Target: transcriptional regulator, ArsR family, from Methanobacteriales. Target sequence: MKTCEINGGKLSGKNKGEESPSQSQIDKLKEIMVILPDENRLQAQSELFKPLSDPTRLKILYLLRNGELCVCEIIFALKKPQSTISHHLNILKKAGFIKGRKEGVWIHYRLADAEIVGVIDNLTSILNEKGGF
Starting binder sequence: PSKAERLIALFNQLVAEGLSVETAAERVFDRIGAMYEAGEKDAYDVLTEFLDTVEPGLSKEDQAGFHKAFIKLMAFRDELDAQ

Modelled complex:
């Protein structure tokens, strides 16, 4: 960020090619920076959220809220082709959102933790109240 | 065009040239498998868009052949994950 404000009349930008925060702002930033999680943790956290960035995968998670389902039941409920559903289940499983259980020739899936959908709902509710939806 | 859009166009071109849906899908899935092997971070997103766009528009018979090609890709990924 080159300036704190662009059109607010408090632009601190110097036209000599230097735009930087004040020493007081720098000192406050240094205190905040000490408590940031390290880059590896932030990268892992970022990757954890990517599977939620798809409506079909969200539907699968909500569908599993009330218990275990087999792949055939998931395909029936979502009315999507088999390869598409299998792909989404694989993404969710590798990311740790669901667990598979083989029963004979069938695979059953469940949420890895019963609270996963509730957490997603809570975040959505917070953002909708603040985002003015 | 995006990577997924190029692969969708390739799939449609191959089918228009007379290849079966299964063979055309295998060609695209081989390229996506190479992306997984190379560690390209967008490989899952490219596969998602390709599947979402192409598979629903296929007849039931063509979906069966398409799925046979997809199983080969999944087996390849499972082999890579086991290494």

Every structure and every outcome below was computed, not measured: none of these binders has been made or tested, and whether any of them binds is unknown.

Step 1 combined Thr48→Ser + His67→Asn. Binding to the target was what was examined for this variant, and the predicted result was a plain loss relative to the running best, here the starting design. Thr48, on the binder's third helix, had hydrogen-bonded to the target's His87. His67, on the fourth helix, had hydrogen-bonded to the target's Gln82 and Ser83 and lain against both. The variant gave no trustworthy placement, so its new contacts could not be read. Both replacements are smaller than what they replaced, which may have cost contact, but the pair could not be separated. The starting design was kept.

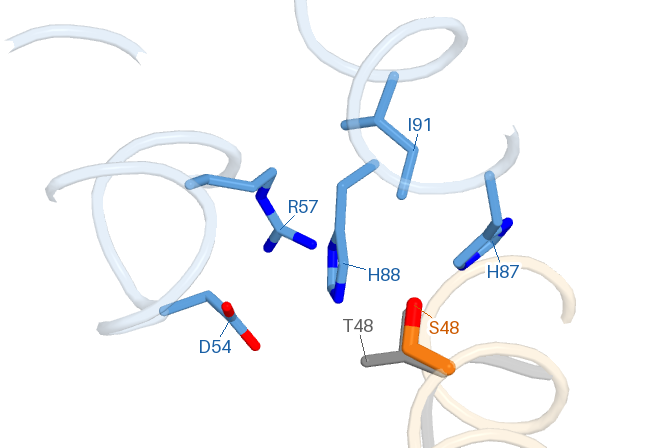
Thr48→Ser laid onto the earlier design's pose, old side chain gray, new one orange and target residues blue, including His87, His88 and Ile91. Throughout, dashed lines are the polar contacts of just the one model drawn; the text follows the consensus of the predictions, so the two can differ.

Step 2 was Met74→Tyr, on the fourth helix. With this replacement present, the binder's hold on the target was expected to loosen, by a plain margin. Met74 had made only slight contact with the target's Asn90, so little was there to lose. Tyrosine is bulkier and carries a hydroxyl group, and the likeliest reading is that the added bulk was poorly accommodated. That remains an inference, because the variant's pose was too uncertain to show where the ring went. Met74 stayed.

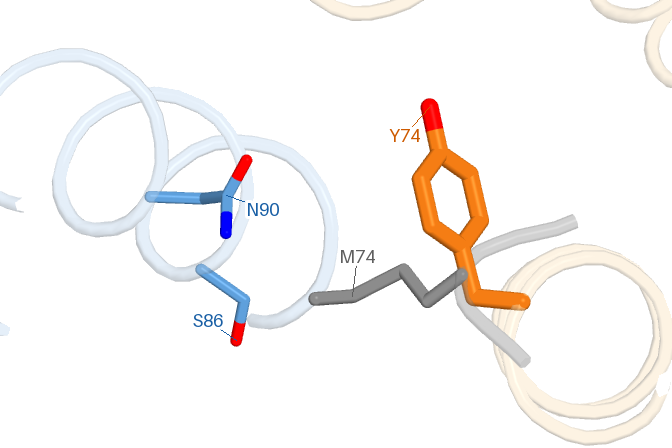
Met74→Tyr laid onto the earlier design's pose, with the target's Ser86 and Asn90.

Step 3 took Thr48→Ser alone. Judged against the running best, this variant's predicted hold on the target was plainly looser. Serine keeps the hydroxyl group that could hydrogen-bond to the target's His87 and drops only a methyl group, so the loss suggests that the methyl mattered. The old contacts do not show why, and the variant had no reliable pose to consult. The result does show that this replacement was predicted to be harmful without any change at position 67. Thr48 stayed.

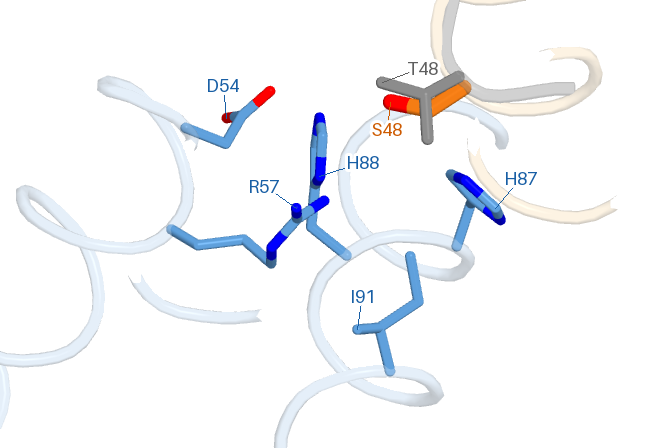
Thr48→Ser laid onto the earlier design's pose, with the target's Asp54, Arg57, His87, His88 and Ile91.

Step 4 joined Tyr44→Arg + Leu51→Ala, both on the third helix. Versus the running best, this variant was probably the weaker binder, by a plain margin. Tyr44 had lain against the target's Ile91 and hydrogen-bonded to its Lys94; Leu51 had filled space beside the target's Ser83, Thr84 and His87. Arginine would bring positive charge toward a lysine, and alanine is much smaller than leucine. Either could have hurt, but the two were not tested apart, and the new pose was not dependable. Both original residues were retained.

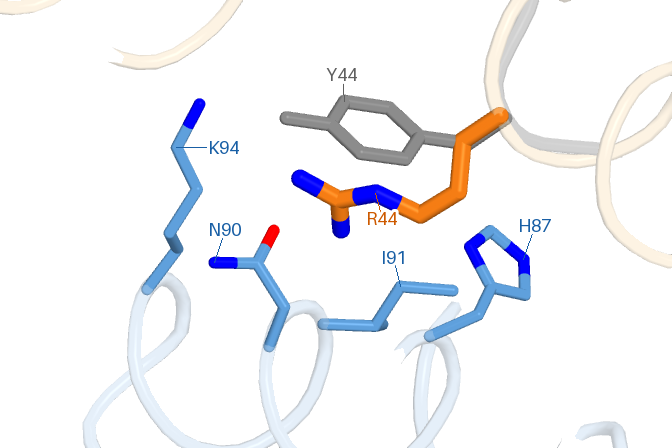
Tyr44→Arg laid onto the earlier design's pose, with the target's His87, Asn90, Ile91 and Lys94.

Step 5 was Phe70→Gln, on the fourth helix. The substitution was predicted to reduce affinity for the target, plainly. Phe70 had rested its ring against the target's Ser83, Ser86 and His87. Glutamine is polar and has no ring, so the probable cost was that broad nonpolar surface. The model could not place the variant with confidence, so no replacement contacts can be cited. Phe70 stayed.

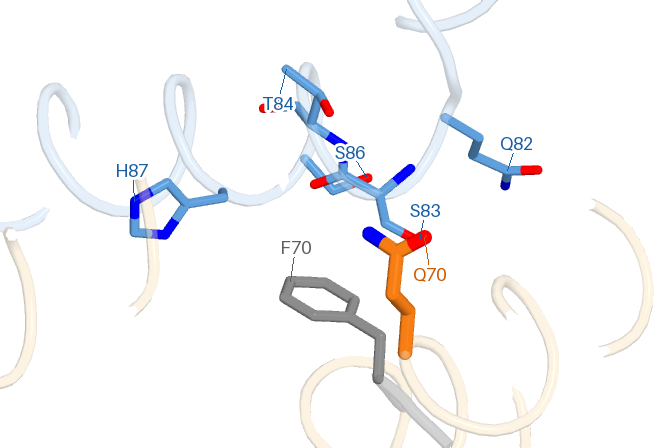
Phe70→Gln laid onto the earlier design's pose, with the target's Gln82, Ser83, Thr84, Ser86 and His87.

Step 6 was Asp52→Glu, on the third helix. Binding to the target was again what was examined, and the predicted result was a large gain over the running best. Asp52 had sat close to the target's Asp54, negative charge near negative charge. Glu52 instead formed a salt bridge with the target's Lys80, hydrogen-bonded to its His88 and lay against its Thr84. Glutamate has the same charge but is one carbon longer, and that extra reach probably let it meet a positive partner. Since this was the only replacement, the predicted gain belongs to it. Glu52 was carried forward.

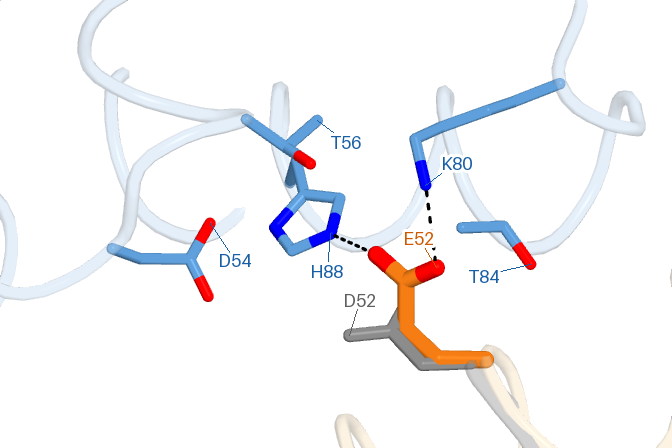
Asp52→Glu, with the target's Asp54, Thr56, Lys80, Thr84 and His88.

Step 7 paired Tyr44→Asp + His67→Phe. With both present, the binder's hold on the target was expected to tighten, by a plain margin. Tyr44 had lain against the target's Ile91; Asp44 touched both His87 and Ile91, and its backbone hydrogen-bonded to His87. His67 had hydrogen-bonded to the target's Gln82 and Ser83, whereas Phe67 only packed against them. Elsewhere, the backbone of Thr48 gained a hydrogen bond to the target's His87, and Glu52 gained one to Thr56. The new contacts around position 44 may account for the gain, but the pair was not separated. Both replacements were carried forward.

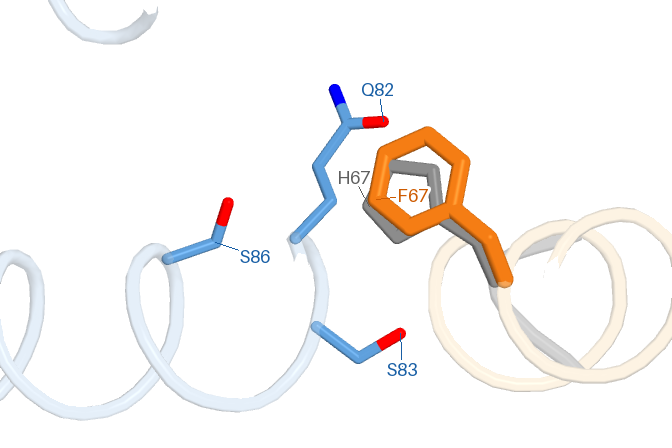
His67→Phe, with the target's Gln82, Ser83 and Ser86.

Step 8 tried Glu52→Pro + Phe67→Met. Judged against the running best, this variant's predicted hold on the target was far looser. Glu52 had been bridged to the target's Lys80, hydrogen-bonded to Thr56 and His88, and in contact with Thr84. Proline has no charge to offer Lys80 and tends to disrupt a helix, so it is the likelier source of the damage. Methionine is still nonpolar, but it lacks the ring that had lain on the target's Gln82 and Ser83. No dependable pose was available to divide the blame. Neither replacement was kept.

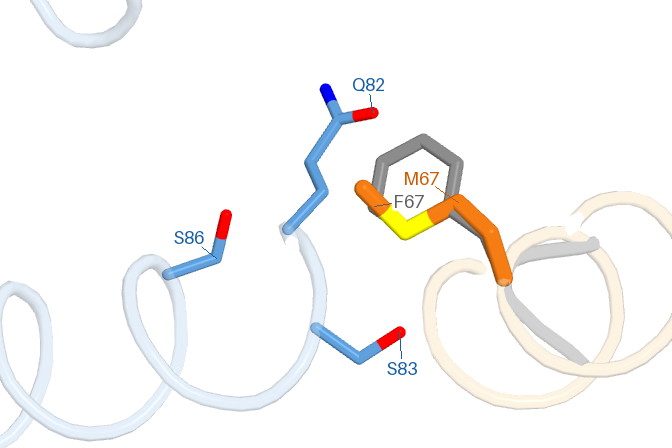
Phe67→Met laid onto the earlier design's pose, with the target's Gln82, Ser83 and Ser86.

Step 9 tried Glu52→Thr + Gln63→Trp. Versus the running best, this variant was probably much the weaker binder. Threonine is short and uncharged, so it could not replace Glu52's salt bridge with the target's Lys80. Gln63, on the fourth helix, had rested against the target's Pro81, where tryptophan would be far bulkier. The loss of charge at position 52 is a reasonable suspect, but tryptophan's share is unknown and the predicted pose was unreliable. Glu52 and Gln63 remained.

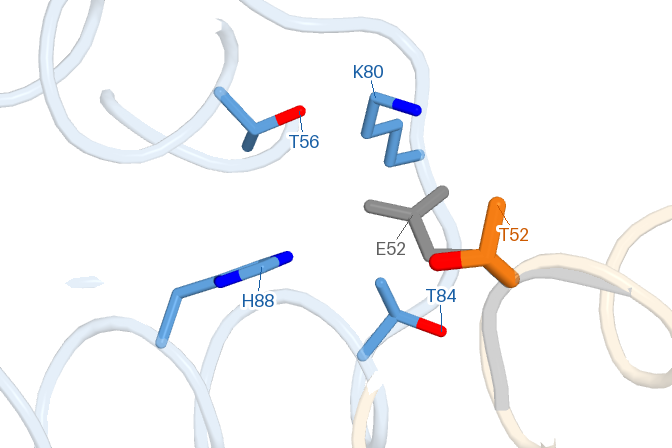
Glu52→Thr laid onto the earlier design's pose, with the target's Thr56, Lys80, Thr84 and His88.

Step 10 combined Lys41→Arg + Phe67→Leu. The double substitution was predicted to be about neutral with respect to affinity for the target. Lys41, in a loop, had made only slight contact with the target's Lys50; Arg41 formed a salt bridge with the target's Glu47. Leu67 lay against the target's Gln82 and Ser83, just as Phe67 had. One nonpolar side chain apparently stood in for another there, and the new salt bridge brought no visible net benefit, although small opposing effects could be hidden. The running best was left unchanged.

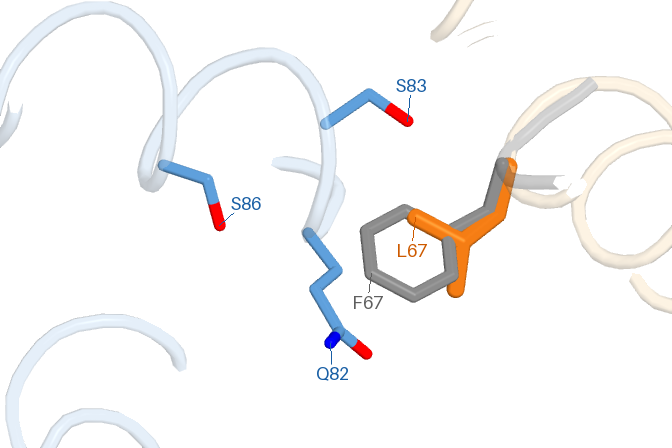
Phe67→Leu, with the target's Gln82, Ser83 and Ser86.

Step 11 joined Asp45→Glu + Glu52→Gln, both on the third helix. Binding to the target was examined once more, and the predicted result was a large loss relative to the running best. Glutamine is close to glutamate in size but has no charge, so it could not keep the salt bridge with the target's Lys80. Asp45 had only brushed the target's Lys50, which makes position 52 the more likely cause. With two replacements and no confident placement, that stays an inference. Asp45 and Glu52 were retained.

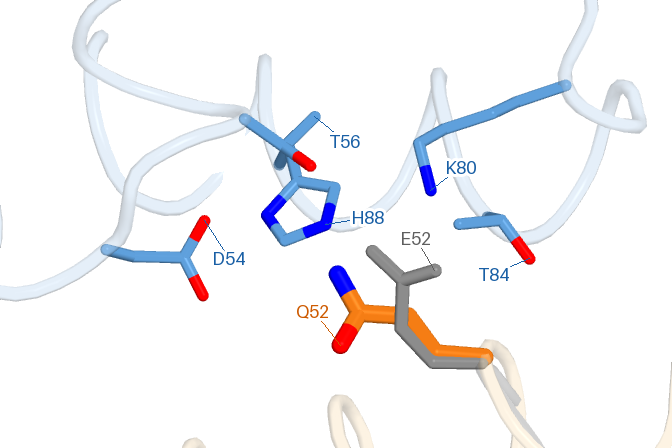
Glu52→Gln laid onto the earlier design's pose, with the target's Asp54, Thr56, Lys80, Thr84 and His88.

Step 12 combined Pro56→Ser + Phe70→Lys. With both present, the binder's hold on the target was expected to loosen greatly. Pro56, on the third helix, had lain against the target's Pro81, and serine offers less nonpolar surface. Phe70 had covered the target's Ser83 and His87, and lysine puts a charge where an aromatic ring had been. Both changes gave up nonpolar contact, but their separate costs cannot be told, and the variant's own contacts were not resolved. The running best stood.

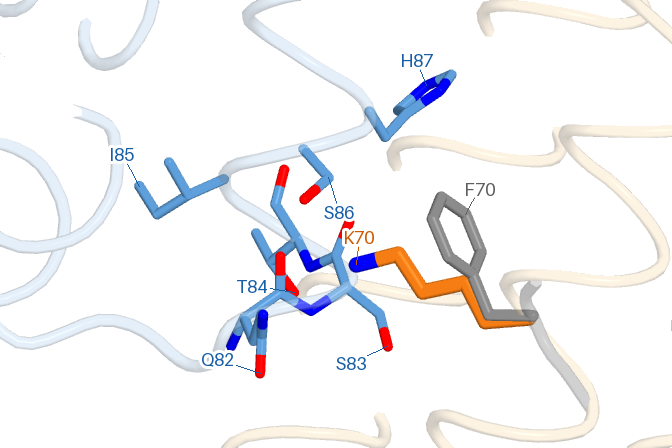
Phe70→Lys laid onto the earlier design's pose, with the target's Gln82, Ser83, Thr84, Ser86 and His87 among the residues drawn.

Step 13 paired Phe67→His + Arg77→Lys, both on the fourth helix. Judged against the running best, this variant's predicted hold on the target was plainly firmer. His67, the starting residue at that position, again hydrogen-bonded to the target's Gln82 and Ser83 while lying against Gln82. Arg77 had made slight contact with the target's His87 and Asn90; Lys77 grazed only Asn90. Asp44 also lost its packing against His87. The recovered hydrogen bonds are the most visible improvement, though lysine's contribution was not isolated. Both replacements were carried forward.

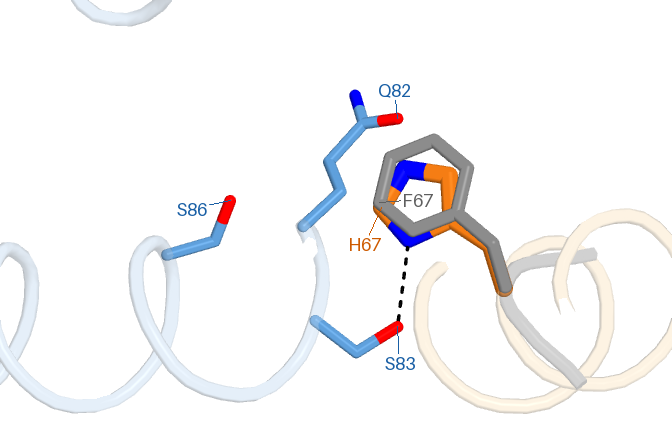
Phe67→His, with the target's Gln82, Ser83 and Ser86.

Step 14 tried Phe66→Lys + Asp81→Met, again on the fourth helix. Versus the running best, this variant was probably much the weaker binder. Lys66 exchanged Phe66's packing on the target's Ser83 for a hydrogen bond to it. Met81 lost Asp81's salt bridge with the target's Lys94, as an uncharged side chain must, and made no lasting contact of its own. The whole pose shifted: Glu55 lost its hydrogen bond to the backbone of the target's Ser83, and Pro56 came away from Pro81. Which replacement caused the shift is unclear. Neither was kept.

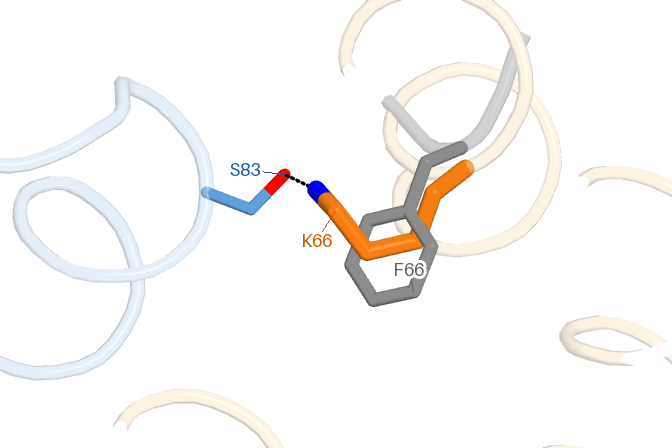
Phe66→Lys, with the target's Ser83.

Step 15 joined Asp44→Phe + Phe70→Leu. The double substitution was predicted to reduce affinity for the target greatly. Asp44 had lain against the target's Ile91, with its backbone hydrogen-bonded to His87; Phe70 had covered Ser83, Ser86 and His87. Leucine is nonpolar but lacks phenylalanine's flat ring, and phenylalanine at position 44 is bulky and uncharged. Either might have contributed, and no reliable pose showed which. Asp44 and Phe70 stayed.

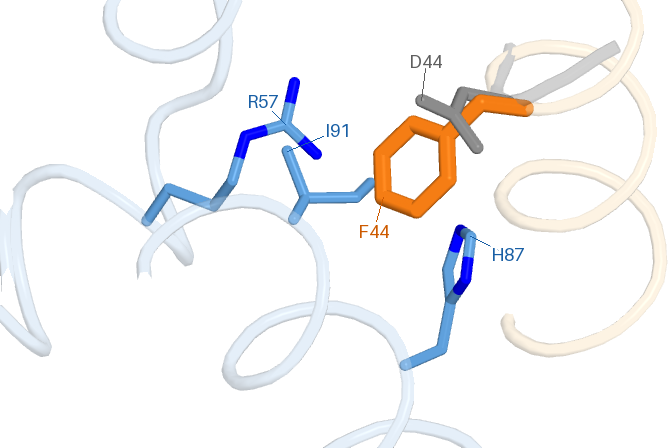
Asp44→Phe laid onto the earlier design's pose, with the target's Arg57, His87 and Ile91.

Step 16 combined Asp44→His + Leu51→Ser, on the third helix. Binding to the target was what was examined, and the predicted result was a large loss relative to the running best. Histidine gives up aspartate's negative charge. Serine is smaller and more polar than Leu51, which had packed against the target's Ser83, Thr84 and His87. The loss of that nonpolar contact may explain part of the result, but the two changes came together and the pose was uncertain. The running best was not replaced.

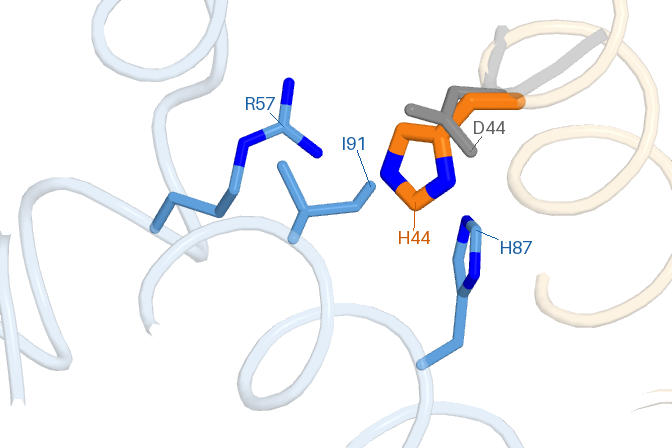
Asp44→His laid onto the earlier design's pose, with the target's Arg57, His87 and Ile91.

The best design overall was therefore the one from step 13. It differs from the start by Tyr44→Asp, Asp52→Glu and Arg77→Lys, and it was predicted to bind far better than the start.
Final binder sequence: PSKAERLIALFNQLVAEGLSVETAAERVFDRIGAMYEAGEKDADDVLTEFLETVEPGLSKEDQAGFHKAFIKLMAFKDELDAQ

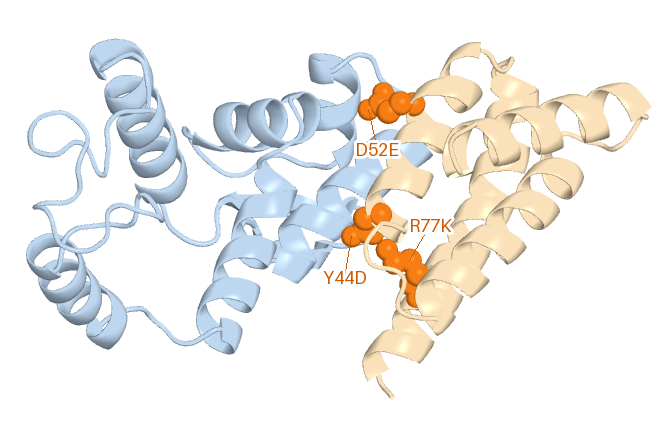
The whole final complex, with the target pale blue, the binder pale orange and the side chains that differ from the start shown as orange spheres.

Taken together, the predictions favor a binder that sets two helices against the target's stretch from Lys80 to Lys94. Position 52 gives the clearest lesson: it wants a side chain both negative and long enough to reach Lys80. Aspartate was predicted to be inferior on its own, while proline, threonine and glutamine fell far behind, each with a companion change. At the far end, Asp81 appears to serve Lys94 in a similar way, though its loss was tested only alongside Phe66→Lys.

Position 70 favors phenylalanine over Ser83, Ser86 and His87. Glutamine was predicted to be worse by itself, and lysine and leucine did poorly in pairs. Leu51 and Pro56 seem to supply useful nonpolar contact, but they too were changed only in pairs. Thr48 should stay threonine, since even serine was predicted to cost affinity.

Position 67 tolerates more. Histidine can hydrogen-bond to Gln82 and Ser83, while phenylalanine and leucine pack there about equally well; histidine has the edge, with some doubt because Arg77→Lys accompanied it. Aspartate at position 44 belongs to the best design, but its benefit was never isolated. Leu47 and Glu55 also touch the target, against His87 and around Ser83 and Thr84, and were never varied.

What the predictions advise against is removing the charge at position 52, putting polar or charged groups in place of Phe70, shrinking Thr48, and adding bulk at Met74.